# Nanobody design review: a bacterial DUF6678 family protein

Target, a DUF6678 family protein or possibly one domain of it: METLTLRRYQTDILRNSWICIIFCDPKQNMADLVSRNKARKISNQRNLVALANDTKWKEFFSETKQQGIWLEFKFIDVAEPTKSTQSWVPTGYYIESMEFAPELFVFIEWVRSDDKTLLEIAERIGLVFLSSDKKVTVYGYK

Starting nanobody, numbered sequentially along the chain: EVQLVESGGGVVQPGGSLRLSCVASRITVSENIMAWYRQTPGNQRDWLATIRSDGSTGYADSVKGRFTVSRDNAKNTVYLQMNSLRPEDTALYYCRDKSDGYWGQGTLVTVSS

Co-folded model of the target and the binder:
Amino acid sequence: METLTLRRYQTDILRNSWICIIFCDPKQNMADLVSRNKARKISNQRNLVALANDTKWKEFFSETKQQGIWLEFKFIDVAEPTKSTQSWVPTGYYIESMEFAPELFVFIEWVRSDDKTLLEIAERIGLVFLSSDKKVTVYGYK
Amino acid sequence: EVQLVESGGGVVQPGGSLRLSCVASRITVSENIMAWYRQTPGNQRDWLATIRSDGSTGYADSVKGRFTVSRDNAKNTVYLQMNSLRPEDTALYYCRDKSDGYWGQGTLVTVSS
Repeated sequence: METLTLRRYQTDILRNSWICIIFCDPKQNMADLVSRNKARKISNQRNLVALANDTKWKEFFSETKQQGIWLEFKFIDVAEPTKSTQSWVPTGYYIESMEFAPELFVFIEWVRSDDKTLLEIAERIGLVFLSSDKKVTVYGYK
Repeated sequence: EVQLVESGGGVVQPGGSLRLSCVASRITVSENIMAWYRQTPGNQRDWLATIRSDGSTGYADSVKGRFTVSRDNAKNTVYLQMNSLRPEDTALYYCRDKSDGYWGQGTLVTVSS
């Protein structure tokens, strides 16, 4: 089982060589691949279904920043959501805030706000969302 | 239906000041997320400033330090104090209730010699 996993991991790294073109930093690319594999393991263990990709999240966070929207964040490896906070994309596919260290989008379970502009943004981009109890929740996993 | 009525727009010289007002009906501004936006022809509406129900505020970088959002709960009114106005501040200014998704009709600000 471990041997088969290592073979697939090495094959996936080699097949994803264009990732190195995007980042142009071998150490950063390797750290990202390790973190993405961790996220895959956690989501599988929790029986979560991925509902968003990096491109959709990047467009989403560009728009929420342009609209001054603060978000609560729930990460797949953290039990409690953050408090509502300002957030931004410093580089690549990372989200950053004053309330947490930079994290890859692939760890975002959901984000939530009482700002209904979030509904308009999520709908336009094609993200899965629910509106309940005066809050809009946009899902990375469900 | 919620109505948001902006006023206080006009013509002002560069370096001048204006105070915009947004009078709300059928909502309580102190319970909602209220914001100001502006729009120039051919462009999308740009977010400028927000005041949240707890009184906290946020500003776009382009106006930080020059514009101040505030409210008067007794008058159910949100204000935008605009100082050190520049020609690039010329735009149609909108009030928005972000909690319910309603827009005002806008008030025109022209900054010109």

Nothing was measured in a lab, so every structure and outcome here is a computed prediction.

## CDR3 and CDR2 at the target surface

The first mutant was S99G, in CDR3, where the binder's Ser99 only grazed the target's Asp114 and Lys116. Predicted affinity was far lower, and the starting design remained the parent. The model found no reliable pose. Such slight contacts do not explain the loss, but glycine may have loosened the loop beside the binder's Lys98.

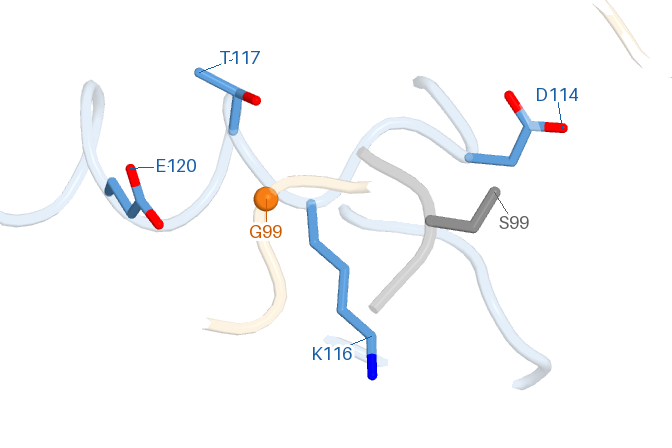
S99G laid onto the parent's pose near target Asp114, Lys116, Thr117 and Glu120, with the old side chain gray, the new one orange and target residues blue. Here and below, any dashes link polar atoms that lie close in one sampled model; the text counts only contacts that most of the models share.

R96K changed a CDR3 arginine that hydrogen-bonded to the target's Thr117 and formed a salt bridge with its Glu120. The modelled interaction got stronger, and this mutant became the parent. Lys96 hardly reached either residue, but the binder's Lys98 gained a hydrogen bond to the target's Gly68 backbone. A slimmer cation may have let CDR3 settle better.

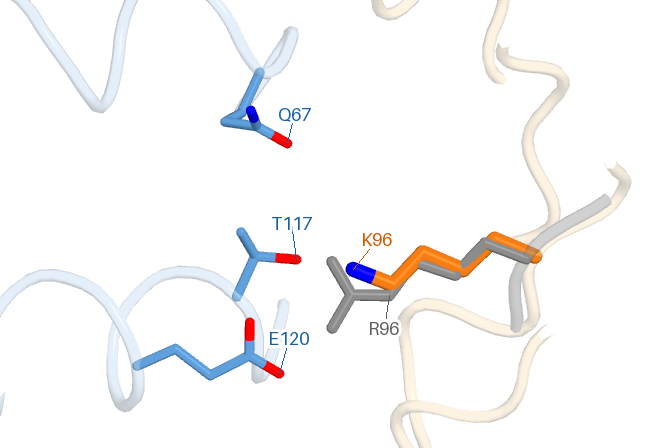
R96K with target Gln67, Thr117 and Glu120.

In CDR2, R52F replaced an arginine that, in the new parent, lay against the target's Trp70 and paired with its Asp114. The mutation was predicted to be harmful and was dropped. Phe52 kept the Trp70 contact without the salt bridge. The binder also lost Trp47's packing on target Gly68, Thr50's on Trp70, and Lys98's bond to the Gln67 backbone, suggesting that the ring displaced its neighbours.

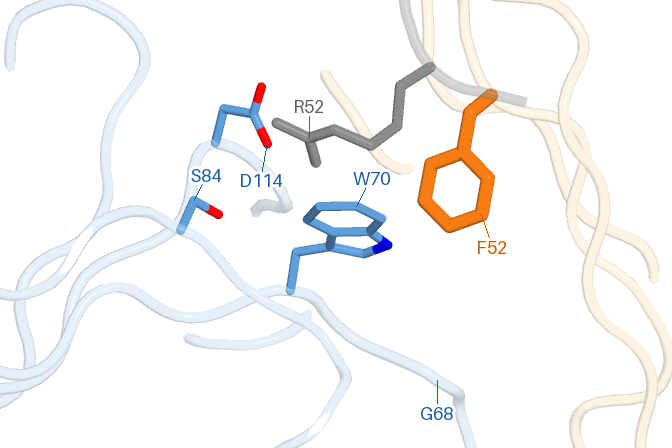
R52F with target Gly68, Trp70, Ser84 and Asp114.

K96S shortened the binder lysine that brushed the target's Thr117 and Glu120. This mutant was less likely to bind, by the model, and Lys96 stayed. Serine made no lasting contact, and the binder lost Thr50's packing on Trp70 and Lys98's bond to Gly68. A positive charge near Glu120 may help even without close pairing.

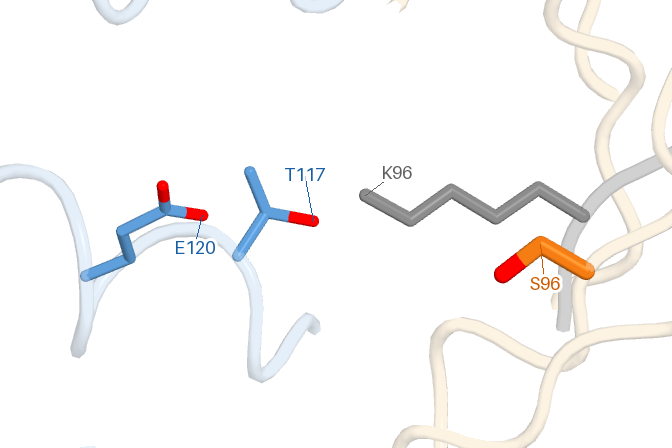
K96S with target Thr117 and Glu120.

## Around the target's Asp114 and Asp115

The binder's Ile33, in CDR1, rested on the target's Asp114 and Asp115, and I33E made it acidic. The modelled interaction got much weaker, so the parent was kept. No dependable pose emerged, plausibly because the new carboxylate was repelled by the two aspartates.

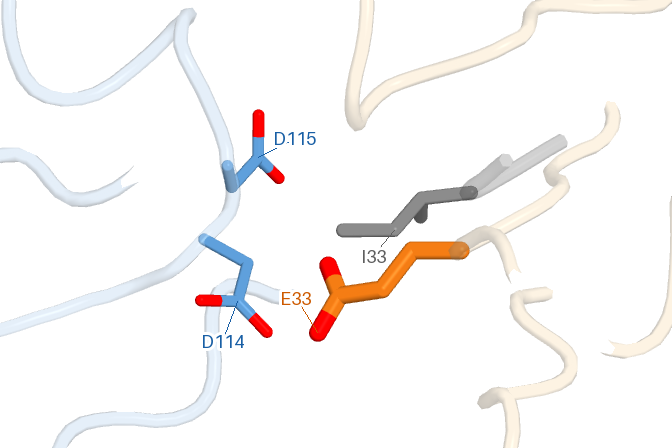
I33E with target Asp114 and Asp115.

I33Y/S99D changed the same isoleucine along with the binder serine that skimmed the target's Asp114 and Lys116. The pair was predicted to be very damaging and was discarded. Tyr33 packed on both aspartates and hydrogen-bonded to Asp114, Asp99 barely met Lys116, and the binder's Tyr37 gained packing on target Gln67. However, Lys98 lost its bonds to the Gly68 and Lys116 backbones, and Thr50 left Trp70. Either added bulk or added negative charge could have unseated CDR3.

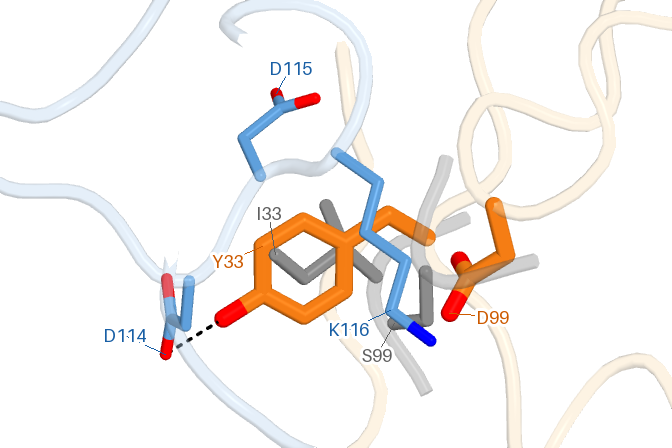
I33Y/S99D with target Asp114, Asp115 and Lys116.

I33N/K98Y altered both binder residues that packed on the target's Asp115. Lys98 also formed a salt bridge with it, donated hydrogen bonds to the Gln67 and Gly68 backbones, and bonded backbone to backbone with Lys116. Predicted affinity fell sharply, and neither mutation was kept. The model could not place the binder with confidence. Tyrosine cannot reproduce that charged network, although Asn33 may have shared the blame.

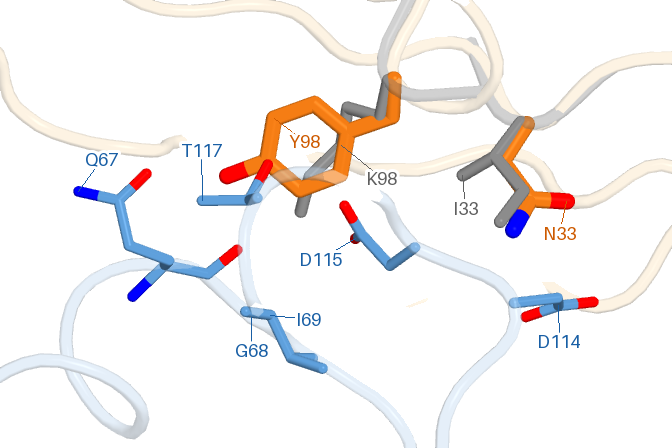
I33N/K98Y laid onto the parent's pose, with target Gln67, Gly68, Ile69, Asp114, Asp115 and Thr117.

T57W/K98N combined another replacement of that lysine with one of the binder's Thr57, a CDR2 residue at the fringe of the target's Trp70 and Gln86. By the model, this mutant was far less likely to bind, and the parent stood. Its pose was uncertain. Asparagine lacks lysine's reach and charge, but the bulky tryptophan could also have interfered.

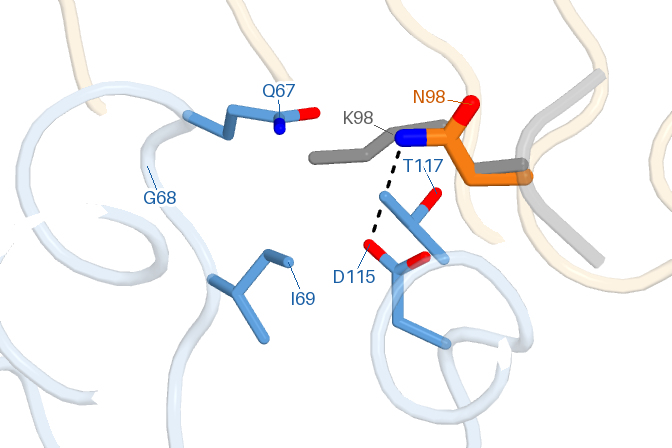
The K98N mutation of T57W/K98N, with target Gln67, Gly68, Ile69, Asp115 and Thr117.

## CDR2 and the target's Trp70

R52Y put a phenol in place of the binder arginine spanning the target's Trp70 and Asp114. The modelled interaction got weaker, and the mutant was set aside. Tyr52 packed on Trp70 and hydrogen-bonded to both it and the Gly68 backbone. Yet the salt bridge disappeared, along with Thr50's packing on Trp70 and Lys98's bond to Gly68. Like phenylalanine, tyrosine seemed to make its contacts at the expense of other binder residues.

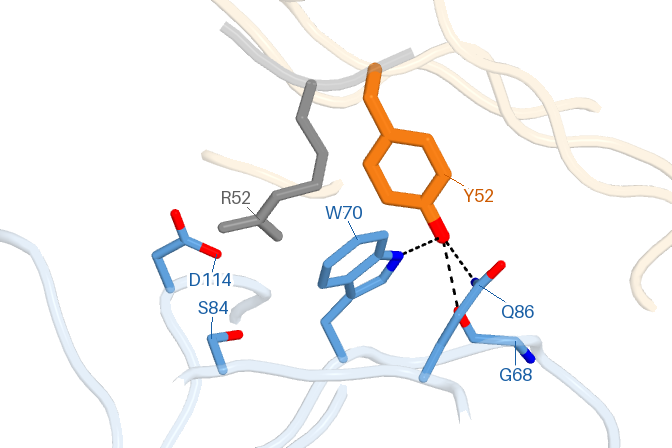
R52Y with target Gly68, Trp70, Ser84, Gln86 and Asp114.

T50I/G58P changed two CDR2 residues: Thr50, which packed on the target's Trp70, and Gly58, which lightly touched Trp70 and Gln86. Predicted affinity was much lower, so the parent was unchanged. No convincing pose was found. Proline may have distorted the strand, or isoleucine may have crowded Trp70.

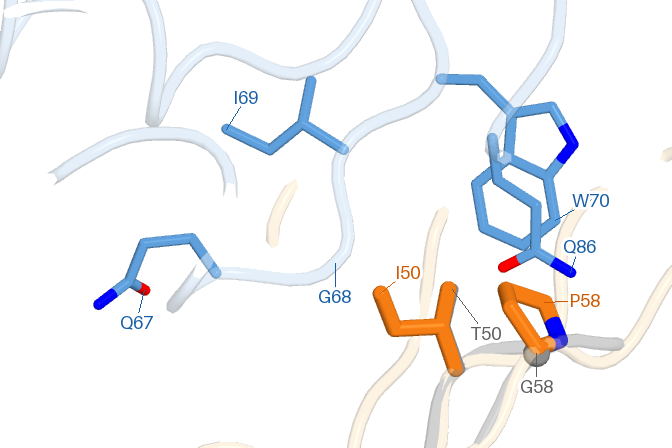
T50I/G58P laid onto the parent's pose, with target Gln67, Gly68, Ile69, Trp70 and Gln86.

T50I/K96P again replaced the binder threonine against Trp70, this time with the lysine near the target's Thr117 and Glu120. The combination was predicted to be very harmful and went no further. It too lacked a reliable pose. Since both T50I mutants also introduced a proline, isoleucine's own effect remained unknown.

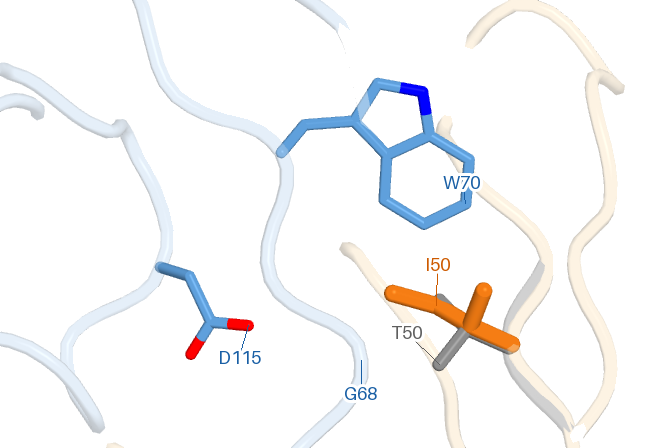
The T50I mutation of T50I/K96P laid onto the parent's pose, with target Gly68, Trp70 and Asp115.

R52K/K98E changed the binder residues that formed salt bridges with the target's Asp114 and Asp115, respectively. The modelled interaction weakened greatly, and both were left as in the parent. The binder had no well-defined placement. Reversing the charge beside Asp115 and two backbone carbonyls was the likelier cause, though it was not isolated.

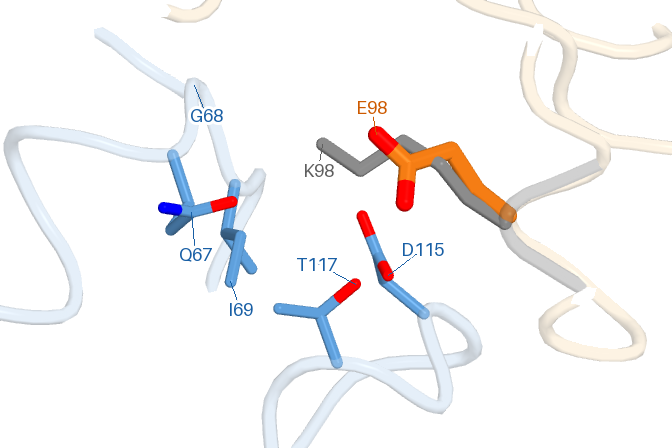
The K98E mutation of R52K/K98E laid onto the parent's pose, with target Gln67, Gly68, Ile69, Asp115 and Thr117.

T57I/G58A altered adjacent binder residues that each made only glancing contact with the target's Trp70 and Gln86. The pair was predicted to be advantageous and became the parent, with Lys96 carried along. Ala58 packed on both target residues, Ile57 just brushed Trp70, and the binder's Ser56 gained packing on Trp70. The new methyl may have filled a small gap and isoleucine may have steadied the strand, but their contributions could not be separated.

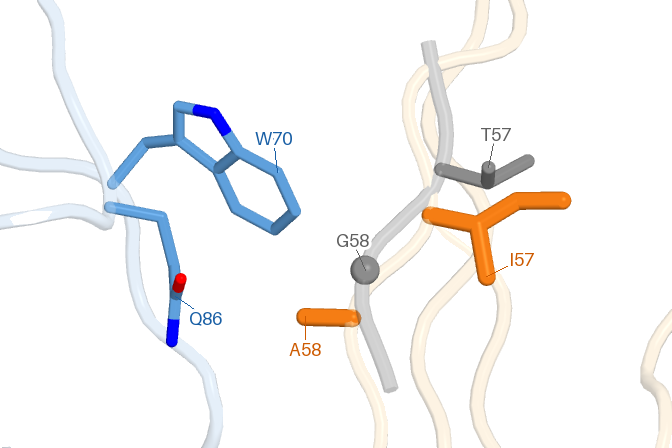
T57I/G58A with target Trp70 and Gln86.

## From the target's aspartates to Trp70

S99F placed a large ring where the binder's serine barely met the target's Asp114 and Lys116. The mutant was much less likely to bind, by the model, and Ser99 was retained. No trustworthy pose remained. Given the glycine result, this position may shape CDR3 in a way that suits neither extra flexibility nor bulk.

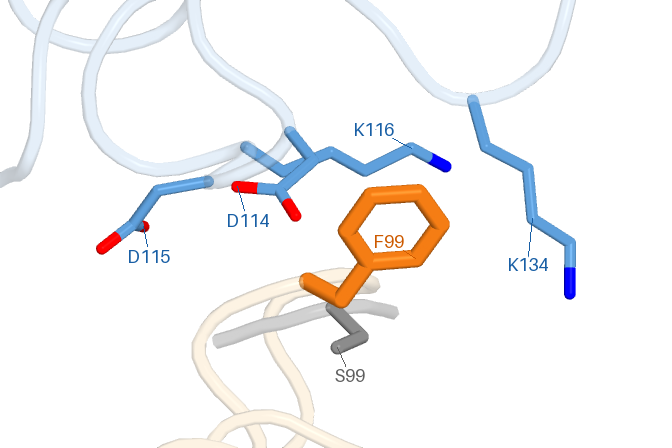
S99F laid onto the parent's pose, with target Asp114, Asp115, Lys116 and Lys134.

R52I exchanged the binder's Arg52, still packed on the target's Trp70 and paired with Asp114, for a branched aliphatic residue. Predicted affinity was higher, and the mutation was carried into a new parent. Ile52 kept only the Trp70 packing, and a salt bridge that the parent's Lys96 had made with target Glu120 also disappeared. Neither ion pair was therefore essential in the model. Isoleucine probably fitted beside Trp70 more compactly than the aromatics, though those were tried in an earlier parent.

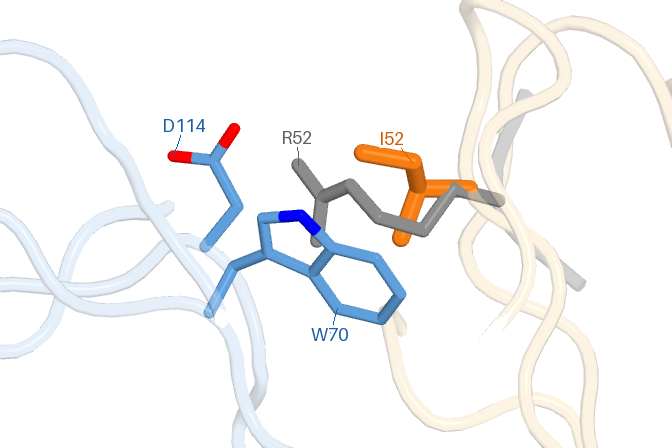
R52I with target Trp70 and Asp114.

I33G removed the binder side chain covering the target's Asp114 and Asp115. This was predicted to be damaging, and Ile33 stayed. Gly33 held no steady contact, and a new hydrogen bond from the binder's Lys96 to target Thr117 apparently could not make up for the lost packing.

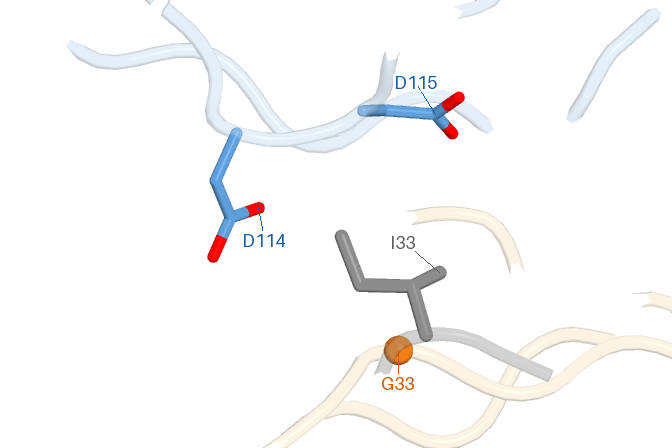
I33G with target Asp114 and Asp115.

I52P replaced the binder isoleucine lying on the target's Trp70. The modelled interaction became far weaker, leaving the parent in place. Pro52 had no persistent contact, Ala58 came off Trp70 and Gln86, and Thr50 lost a hydrogen bond to the target's Gly68 backbone, although Lys96 regained its salt bridge with Glu120. Proline probably reshaped CDR2.

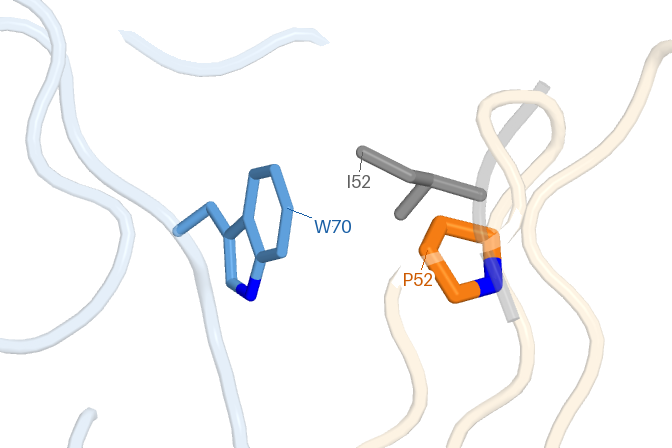
I52P with target Trp70.

## The whole interface

The best design carried R52I/T57I/G58A/R96K, with a confidently modelled interface and far higher predicted affinity than the start.

Final sequence: EVQLVESGGGVVQPGGSLRLSCVASRITVSENIMAWYRQTPGNQRDWLATIISDGSIAYADSVKGRFTVSRDNAKNTVYLQMNSLRPEDTALYYCKDKSDGYWGQGTLVTVSS

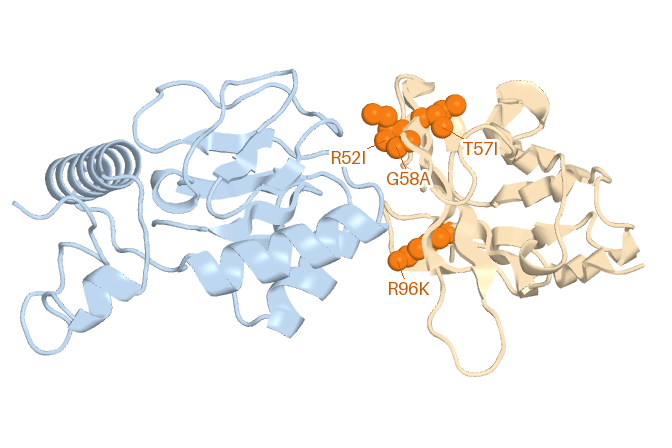
The final complex, with the target pale blue, the binder pale orange and side chains that differ from the start as orange spheres.

The predictions favor a binder centred on Lys98, which bridged the target's Asp115 and the backbones of Gln67, Gly68 and Lys116. Every mutant lacking it fared far worse, though each carried a second mutation. In the binder's framework, Tyr37 hydrogen-bonded to target Gln67 and Trp47 packed on Gln66 through Gly68; neither was varied.

Around the target's Trp70, the predictions favor compact CDR2 side chains: Thr50, Ile52, Ser56 and Ala58, the last introduced together with Ile57. Elsewhere on the binder, they favor isoleucine at 33 to cover the aspartates, serine at 99, and lysine over arginine or serine at 96.

They argue against acidic residues facing Asp114 and Asp115, glycine at binder positions 33 or 99, aromatic rings at 52 or 99, and proline at 52 and possibly at 58 and 96. Preserving Lys98's backbone bonds and the packing around Trp70 appeared to matter more than adding peripheral hydrogen bonds or salt bridges.